The target is an AMP-binding protein from Xenorhabdus bovienii.

Target sequence: QASPLSARDRVLQFTAVAFDTAVSEIFPTLAAGATLILRPTHLHIPDTEFNAFLQEQRITVLDVPTAFWHLWVQELAAGRCSFSRYLRTVTV

Starting nanobody, numbered sequentially along its chain: EVQLVESGGGQVETGGSLRLSCQASGSTFSRYYMAWFRQRPGKEREFVATIEPGSGSTTYGSSVKGRFTISRDNAKSTVYLQMNSLKPEDTAVYYCYAGNSNDGSWGQGTQVTVSS

In silico complex, binder last:
């Protein structure tokens, strides 16, 4: 079930900021009163630091590219990271 | 948009088997990455298995590889998890997850309890 954004959401801005991204990700986040977290540039692969960032920032929503998802699944399957308990929505 | 309903959980003895089902509604099932995760109280969700749309390629968590099998039936909009050789460590709430570029949804979960 896809859940609409609420003020309790903490949305990770994954893609580079552009006008199209602002319309599709940034504005709906702000319109819902949610918190937008910008992705640090160096966190572009699904390693331990990326997963720690998700937990530390309590990210609830993110949209990842397909290639990133495939790498992330491999890390999860190997047991090198866990899926944060705060994540409620991950779109691919 | 997609809604997921898990079923098939229950109590079983060590060494037993269970088959979980997750029925999807509301969208084109064949285009979703489908996955199973599990969670014990107070712990992070643990990846169990995923199956890709199209290719049907599967990936398994190291703790379940060889014992669990994920499969999908696109005609019935259902993903399955066959769980064999169950251990007490497999006790958890099992969640079905479906995702594509537009949608990402979790089911409500189904409890699996493996007794000694």
């Amino acid at each position: 079930q896809a859940s609409p954004l609420s003020a309790r959401d903490r949305v990770l801005q994954f893609t580079a900021v552009a006008f199209d991204t602002a319309v599709s990700e940034i504005f709906p986040t702000l319109a819902a009163g949610a918190t937008l977290i910008l992705r640090p540039t160096h966190l572009h692969i699904p390693d331990t630091e990326f997963n720690a960032f998700l937990q530390e920032q309590r990210i609830t929503v993110l949209d990842v590219p397909t290639a990133f998802w495939h790498l992330w699944v491999q890390e999860l399957a190997a047991g090198r990271c866990s899926f944060s308990r705060y994540l409620r929505t991950v779109t691919v | 948009e997609v809604q997921l309903v898990e079923s098939g959980g229950g109590q079983v003895e060590t060494g037993g088997s269970l088959r979980l089902s997750c029925q999807a509604s509301g969208s084109t099932f064949s285009r979703y990455y489908m996955a199973w995760f599990r969670q014990r109280p107070g712990k992070e969700r643990e990846f169990v298995a995923t199956i890709e749309p199209g290719s049907g390629s599967t990936t398994y968590g190291s703790s379940v590889k060889g014992r669990f099998t994920i499969s999908r039936d696109n005609a019935k909009s259902t993903v399955y998890l066959q769980m064999n050789s169950l251990k007490p460590e497999d006790t958890a709430v099992y969640y079905c997850y479906a995702g594509n570029s537009n949608d990402g949804s979790w089911g409500q979960g189904t409890q699996v309890t493996v007794s000694s």

All structures here are modeled, and every statement about binding is a prediction drawn from them rather than a measurement.

Step 1 changes the binder's Asn100 to Met and Ser101 to Gln, and computed binding goes down relative to the starting design, which remains the reference. Both original CDR3 residues form backbone hydrogen bonds with target Val92. The variant cannot be placed reliably, so the fate of those bonds is unknown.

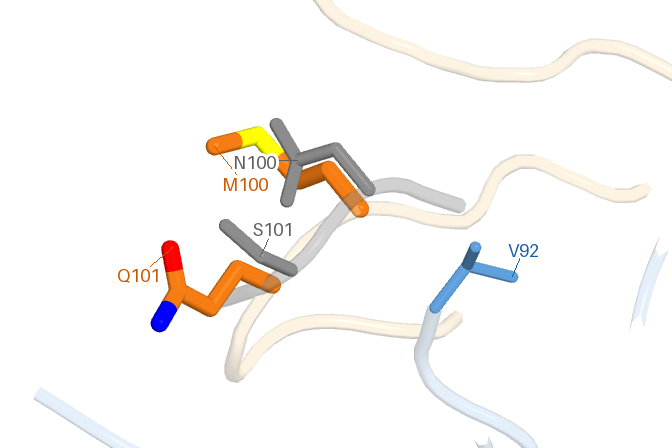
Asn100 to Met and Ser101 to Gln near target Val92, with old side chains in gray, new ones in orange and target residues in blue. Dashes in these pictures mark polar contacts in a single prediction; the text follows the consensus of the predictions, so the two can differ.

Step 2 mutates Asn100 to Lys alone and is predicted to destabilize the complex severely. Again no dependable pose emerges. A long, positively charged side chain may be hard to accommodate where the backbone pairs with target Val92.

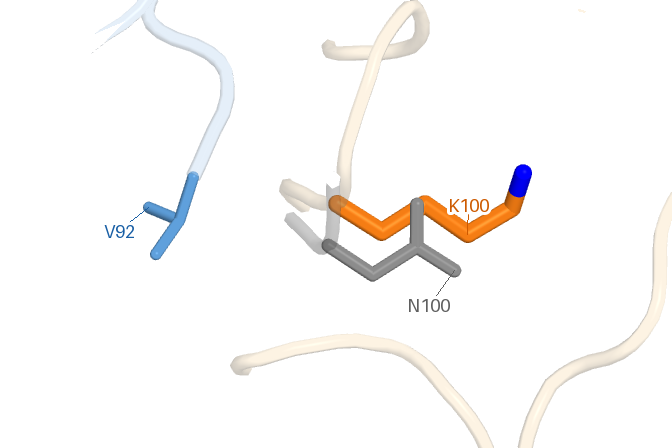
Asn100 to Lys beside target Val92.

In step 3, Tyr33 to His in CDR1 outperforms the reference in silico and is carried forward. The tyrosine lies against target Trp69 and Val92 and hydrogen-bonds to target His70, whereas the histidine keeps only the Val92 contact. Some framework contacts also disappear, including the backbone bond from binder Arg45 to target Phe83. The smaller ring may fit more easily, but the contacts do not explain the gain.

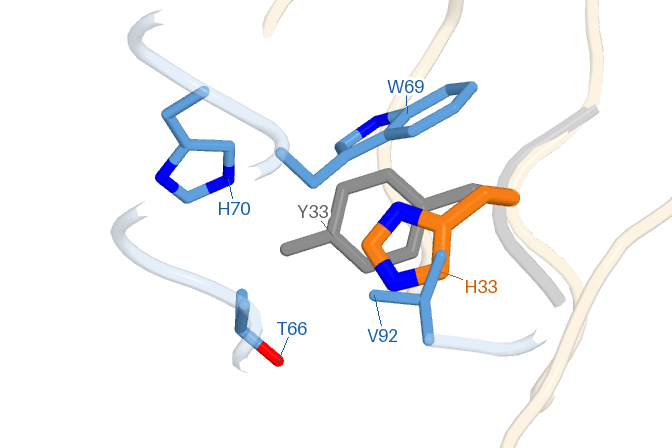
Tyr33 to His with target Thr66, Trp69, His70 and Val92.

Step 4 changes His33 to Arg, and computed binding goes down sharply. The histidine rests on target Val92, while the arginine variant has no trustworthy placement. Of the residues tried here, the most compact fares best, which suggests that length or positive charge suits this largely nonpolar spot poorly.

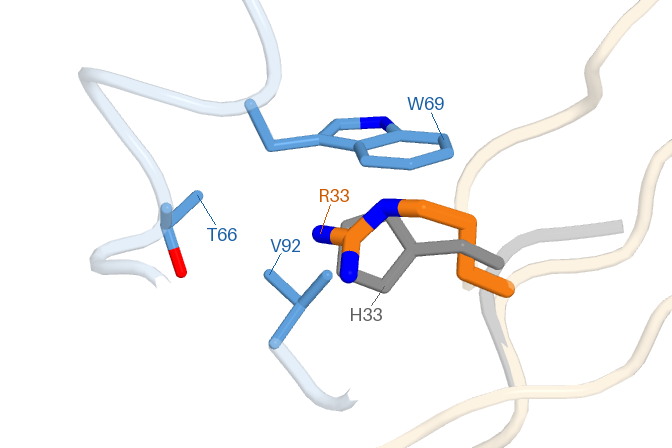
His33 to Arg near target Thr66, Trp69 and Val92.

Step 5 combines Thr50 to Asn in CDR2 with Gly99 to Leu in CDR3. The pair is predicted to stabilize the complex, and this design becomes the reference. Position 50 contacts target Val73 before and after. Gly99 only grazes target Val90, but leucine reaches Trp69 on the target's helix, Val90 and Thr91 on its strand, and the adjoining Val92. Binder Asp103 gains contact with target Gln1, while binder His33 and Ser101 lose their contact and backbone bond, respectively, with Val92. Burial of nonpolar surface by leucine is a plausible cause, although the mutations are not tested separately.

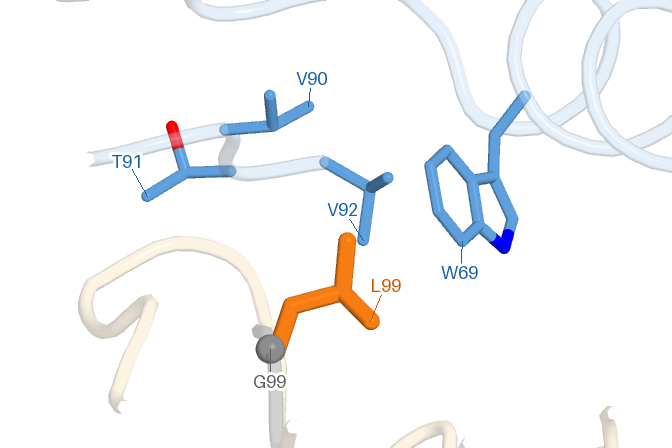
Gly99 to Leu among target Trp69, Val90, Thr91 and Val92.

With Ser101 to Gly and Asp103 to Leu, step 6 underperforms in silico. Position 101 shifts its light contact from target Thr91 and Val92 to Gln1, Ser3 and Thr89, and position 103 trades contact with Gln1 for a backbone hydrogen bond to target Ser3. Despite some new contacts, binder Glu44 loses its salt bridge with target Arg85, and binder Tyr97 its bond to the Val90 backbone. The rearrangement apparently costs more than it returns.

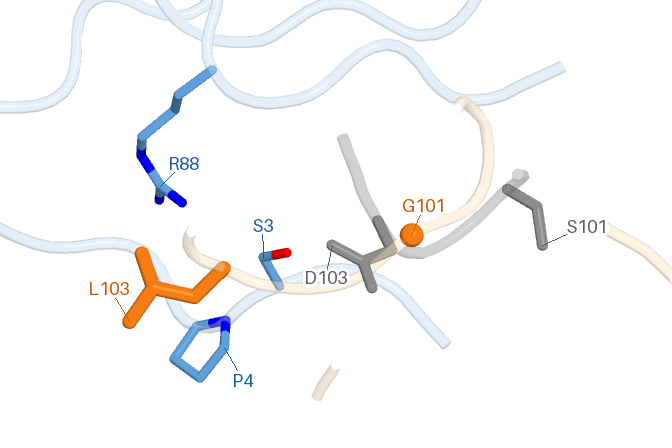
Asp103 to Leu and Ser101 to Gly near target Ser3, Pro4 and Arg88, with the old binder superimposed on the new pose.

Step 7, Thr59 to Glu with Ser101 to Pro, is predicted to destabilize the complex strongly. The CDR2 glutamate keeps the contact with target Val73 and adds Ala77, and the proline settles against target Val92. However, binder Asn102 loses its backbone bond with target Ala2, and Asp103 leaves target Gln1. Proline may constrain the loop unfavorably, or the new charge may suit the nonpolar helix face poorly.

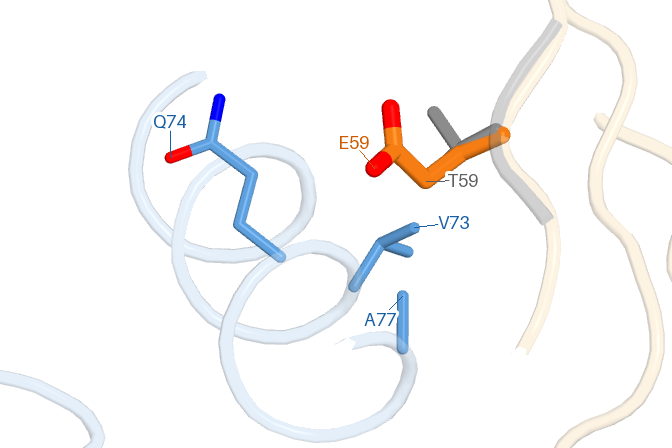
Thr59 to Glu beside target Val73, Gln74 and Ala77.

Computed binding goes down steeply in step 8, which changes Gly104 to Lys. This CDR3 glycine skims target Ala2 and the stretch from Arg88 to Thr91, and the variant yields no reliable pose. With the binder backbone so close to the strand, there is probably too little room for lysine.

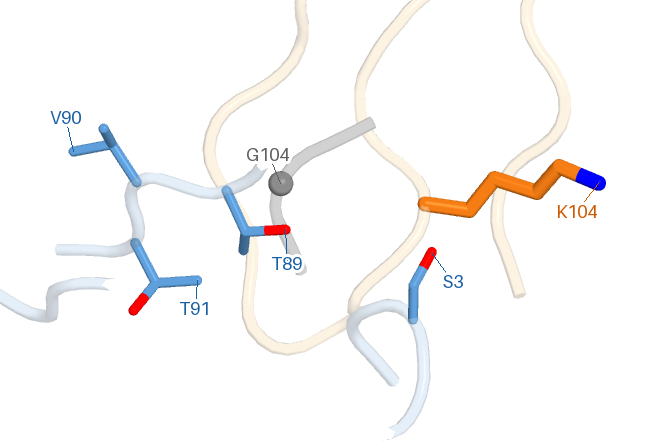
Gly104 to Lys near target Ser3, Thr89, Val90 and Thr91, with the variant superimposed on the reference pose.

Step 9 exchanges neighbors, Ser101 to Asn and Asn102 to Ser, and underperforms in silico. Position 101 remains marginal to the interface, but position 102 gives up its backbone bond with target Ala2 and only brushes Ser3 and Thr91. Binder Leu99 also loses target Thr91, and Asp103 loses target Gln1. Gains elsewhere, such as binder His33 returning to Val92, seem not to offset the looser CDR3.

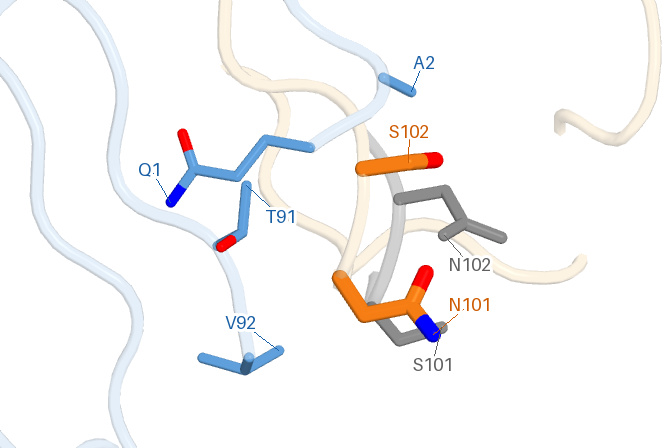
Asn102 to Ser and Ser101 to Asn with target Gln1, Ala2, Thr91 and Val92.

Step 10 reverts Asn50 to Thr and Leu99 to Gly and adds Ser101 to Asn. Computed binding goes down. Asn101 forms a backbone bond with target Val92, but the leucine's broad packing shrinks to a faint touch on Val90, and binder Asn102 and Asp103 release target Ala2 and Gln1. This is consistent with a role for Leu99, without isolating it.

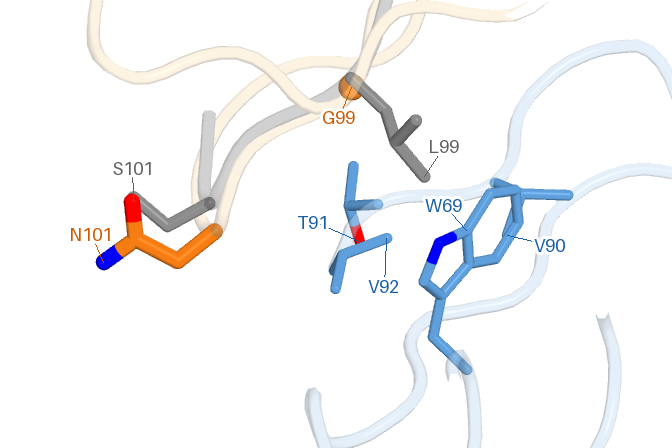
Leu99 to Gly and Ser101 to Asn with target Trp69, Val90, Thr91 and Val92.

Step 11 pairs Asn50 to Thr with Asn102 to Ile and is predicted to destabilize the complex. Position 50 still meets target Val73, while the backbone at 102 bonds to target Ser3 instead of Ala2. In the framework, Glu44 loses its salt bridge with target Arg85 and Phe47 loses target Val73. These losses may account for the result, but either mutation could cause them.

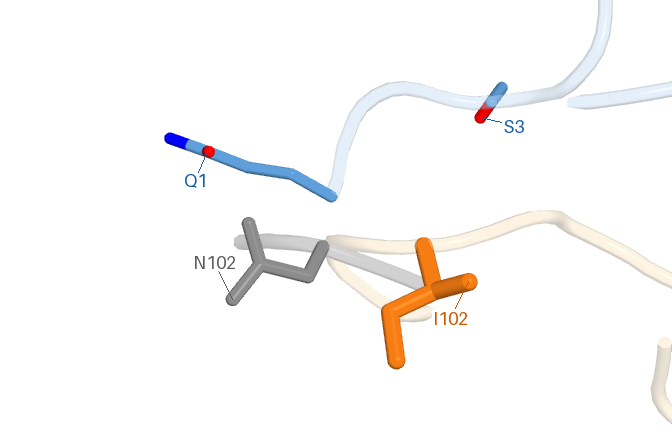
Asn102 to Ile near target Gln1 and Ser3.

The single mutation Leu99 to Ile, in step 12, underperforms by a wide margin in silico. Both isomers contact target Trp69, Val90, Thr91 and Val92, so the contacts offer no explanation. Isoleucine branches closer to the backbone, and the site may depend on shape as well as hydrophobicity.

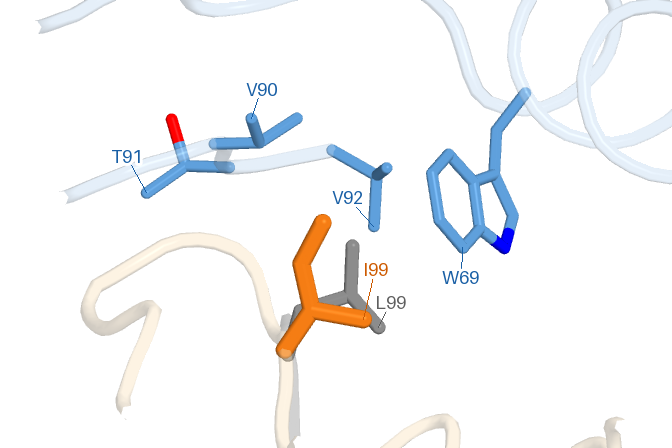
Leu99 to Ile among target Trp69, Val90, Thr91 and Val92.

In step 13, Ser101 to Gly and Gly104 to Asn make computed binding go down substantially. Gly101 takes over the backbone bond with target Val92 from binder Asn100, and Asn104 makes only glancing contact with the strand. Binder Thr59 gains a hydrogen bond to target Gln74, but Asn102 and Asp103 detach from target Ala2 and Gln1. A larger residue at 104, or added flexibility at 101, may displace the loop.

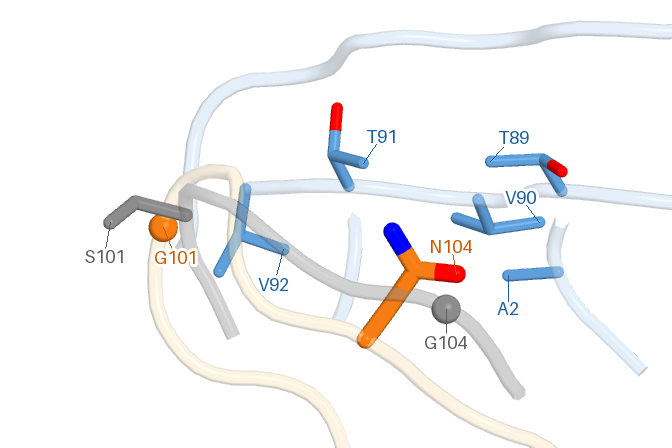
Gly104 to Asn and Ser101 to Gly with target Ala2, Thr89, Val90, Thr91 and Val92.

Step 14 introduces Ser101 to Gly, Asn102 to Asp and Gly104 to Thr, which together are predicted to destabilize the complex greatly. Thr104 presses against target Ala2 and Thr91 and hydrogen-bonds to the Val90 backbone, while Gly101 again replaces Asn100 in bonding to target Val92. Asp102 contacts target Gln1 but lacks the bond with Ala2, and binder Leu99 loses Val90. Threonine may gain its contacts at its neighbors' expense.

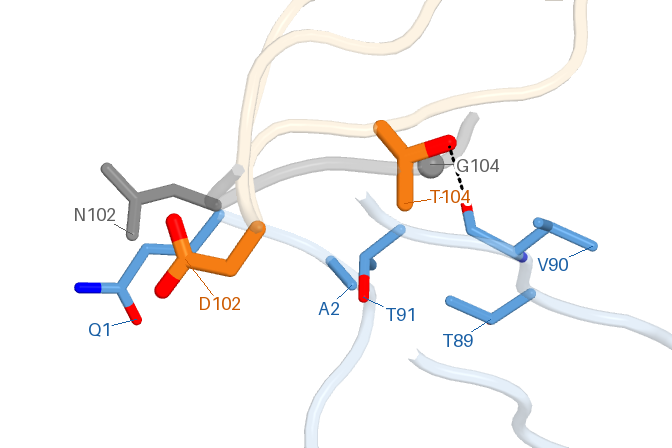
Gly104 to Thr and Asn102 to Asp with target Gln1, Ala2, Thr89, Val90 and Thr91.

Step 15 changes Asn100 to Tyr and Ser101 to Tyr, and the variant underperforms heavily in silico. The backbone bond with target Val92 passes from position 100 to binder Asn102, and neither ring makes more than slight contact with the target. The loop seems to carry extra bulk with little packing in return.

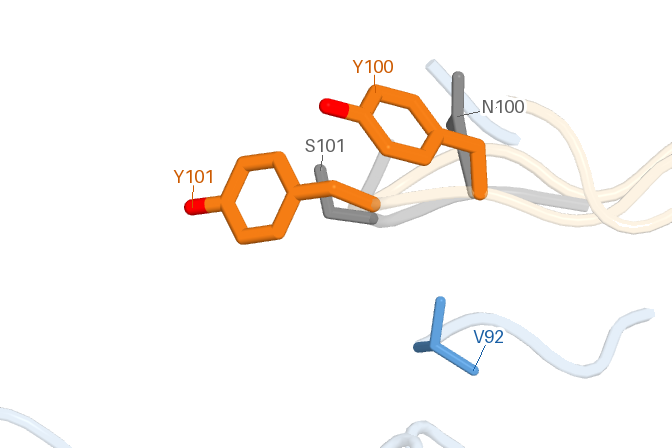
Asn100 to Tyr and Ser101 to Tyr near target Val92.

For step 16, with Asn50 to Leu, Thr59 to Ser and Tyr97 to His, computed binding goes down markedly. In the reference, positions 50 and 59 contact target Val73, and Tyr97 hydrogen-bonds to the backbone of target Val90. The shorter histidine might not reach that far, but without a credible pose no single mutation can be blamed.

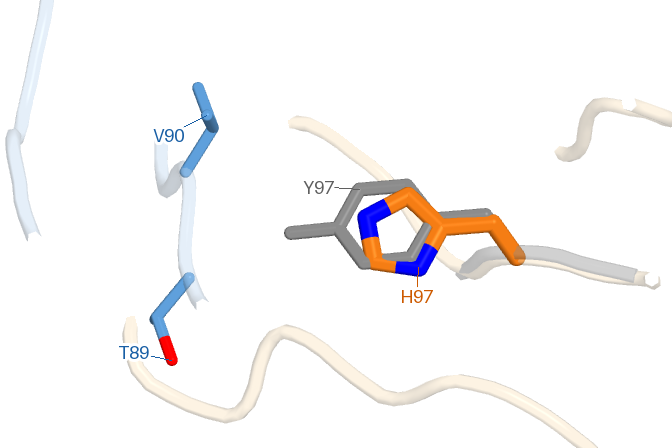
Tyr97 to His near target Thr89 and Val90, with the variant superimposed on the reference pose.

Step 17 combines Asn100 to Ile, Ser101 to Thr and Gly104 to Ala. It outperforms the reference in silico and replaces it. Ile100 gives up the backbone bond with target Val92 and barely meets the target, while Thr101 now hydrogen-bonds to the Val92 backbone. Ala104 keeps light contact with target Ala2 and the strand. Binder Asp103 gains a bond to the Ala2 backbone, and Glu44 one to target Ser82. These residues may steady the loop without crowding it, although their individual contributions are unresolved.

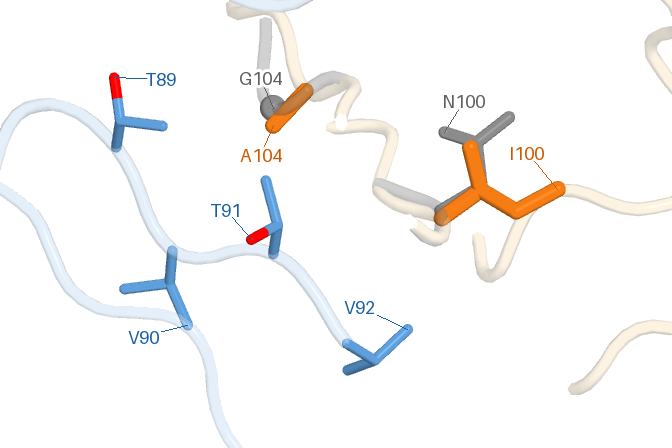
Gly104 to Ala and Asn100 to Ile with target Thr89, Val90, Thr91 and Val92.

The best design overall is that of step 17, which carries Tyr33 to His, Thr50 to Asn, Gly99 to Leu, Asn100 to Ile, Ser101 to Thr and Gly104 to Ala. Its computed binding is far better than that of the starting design, and its modeled interface is moderately confident.

Final sequence: EVQLVESGGGQVETGGSLRLSCQASGSTFSRYHMAWFRQRPGKEREFVANIEPGSGSTTYGSSVKGRFTISRDNAKSTVYLQMNSLKPEDTAVYYCYALITNDASWGQGTQVTVSS

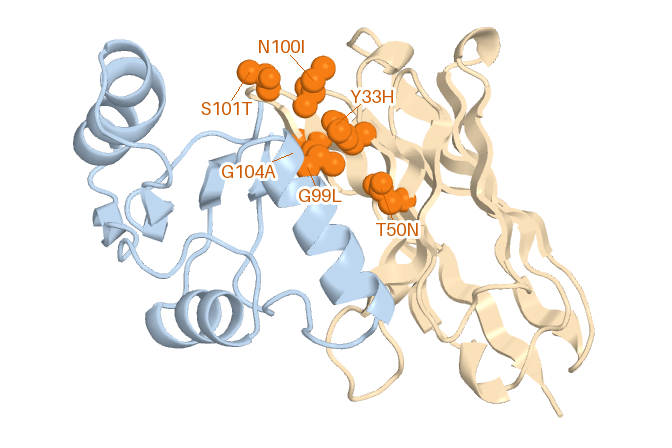
The whole final complex, with the target in pale blue, the binder in pale orange and side chains that differ from the start as orange spheres.

Against this target, the predictions favor a binder that covers the nonpolar helix face and hydrogen-bonds along the nearby strand and chain ends. Binder Phe47, Asn50 and Thr59 gather around target Val73, with Glu52 bonding to target His70 and Ser62 to Ala77. Binder Phe37, Arg45 and Trp106 pack around target Phe83, and Glu44 lies beside target Arg85. Several of these positions are never varied, so their value is inferred from the model alone.

In CDR3, the predictions favor leucine at 99, spanning target Trp69 and Val90 to Val92, and a small residue, glycine or alanine, at 104. The best design also uses Tyr97, Thr101, Asn102 and Asp103 to bond with the target backbone at Val90, Val92, Ala2 and Gln1, and histidine is preferred at 33 in CDR1. The predictions argue against arginine at 33, isoleucine at 99 and lysine at 100 or 104. Less certainly, because they appear only in combinations, they also disfavor asparagine or threonine at 104, glycine or proline at 101, paired tyrosines at 100 and 101, and replacement of Asn102.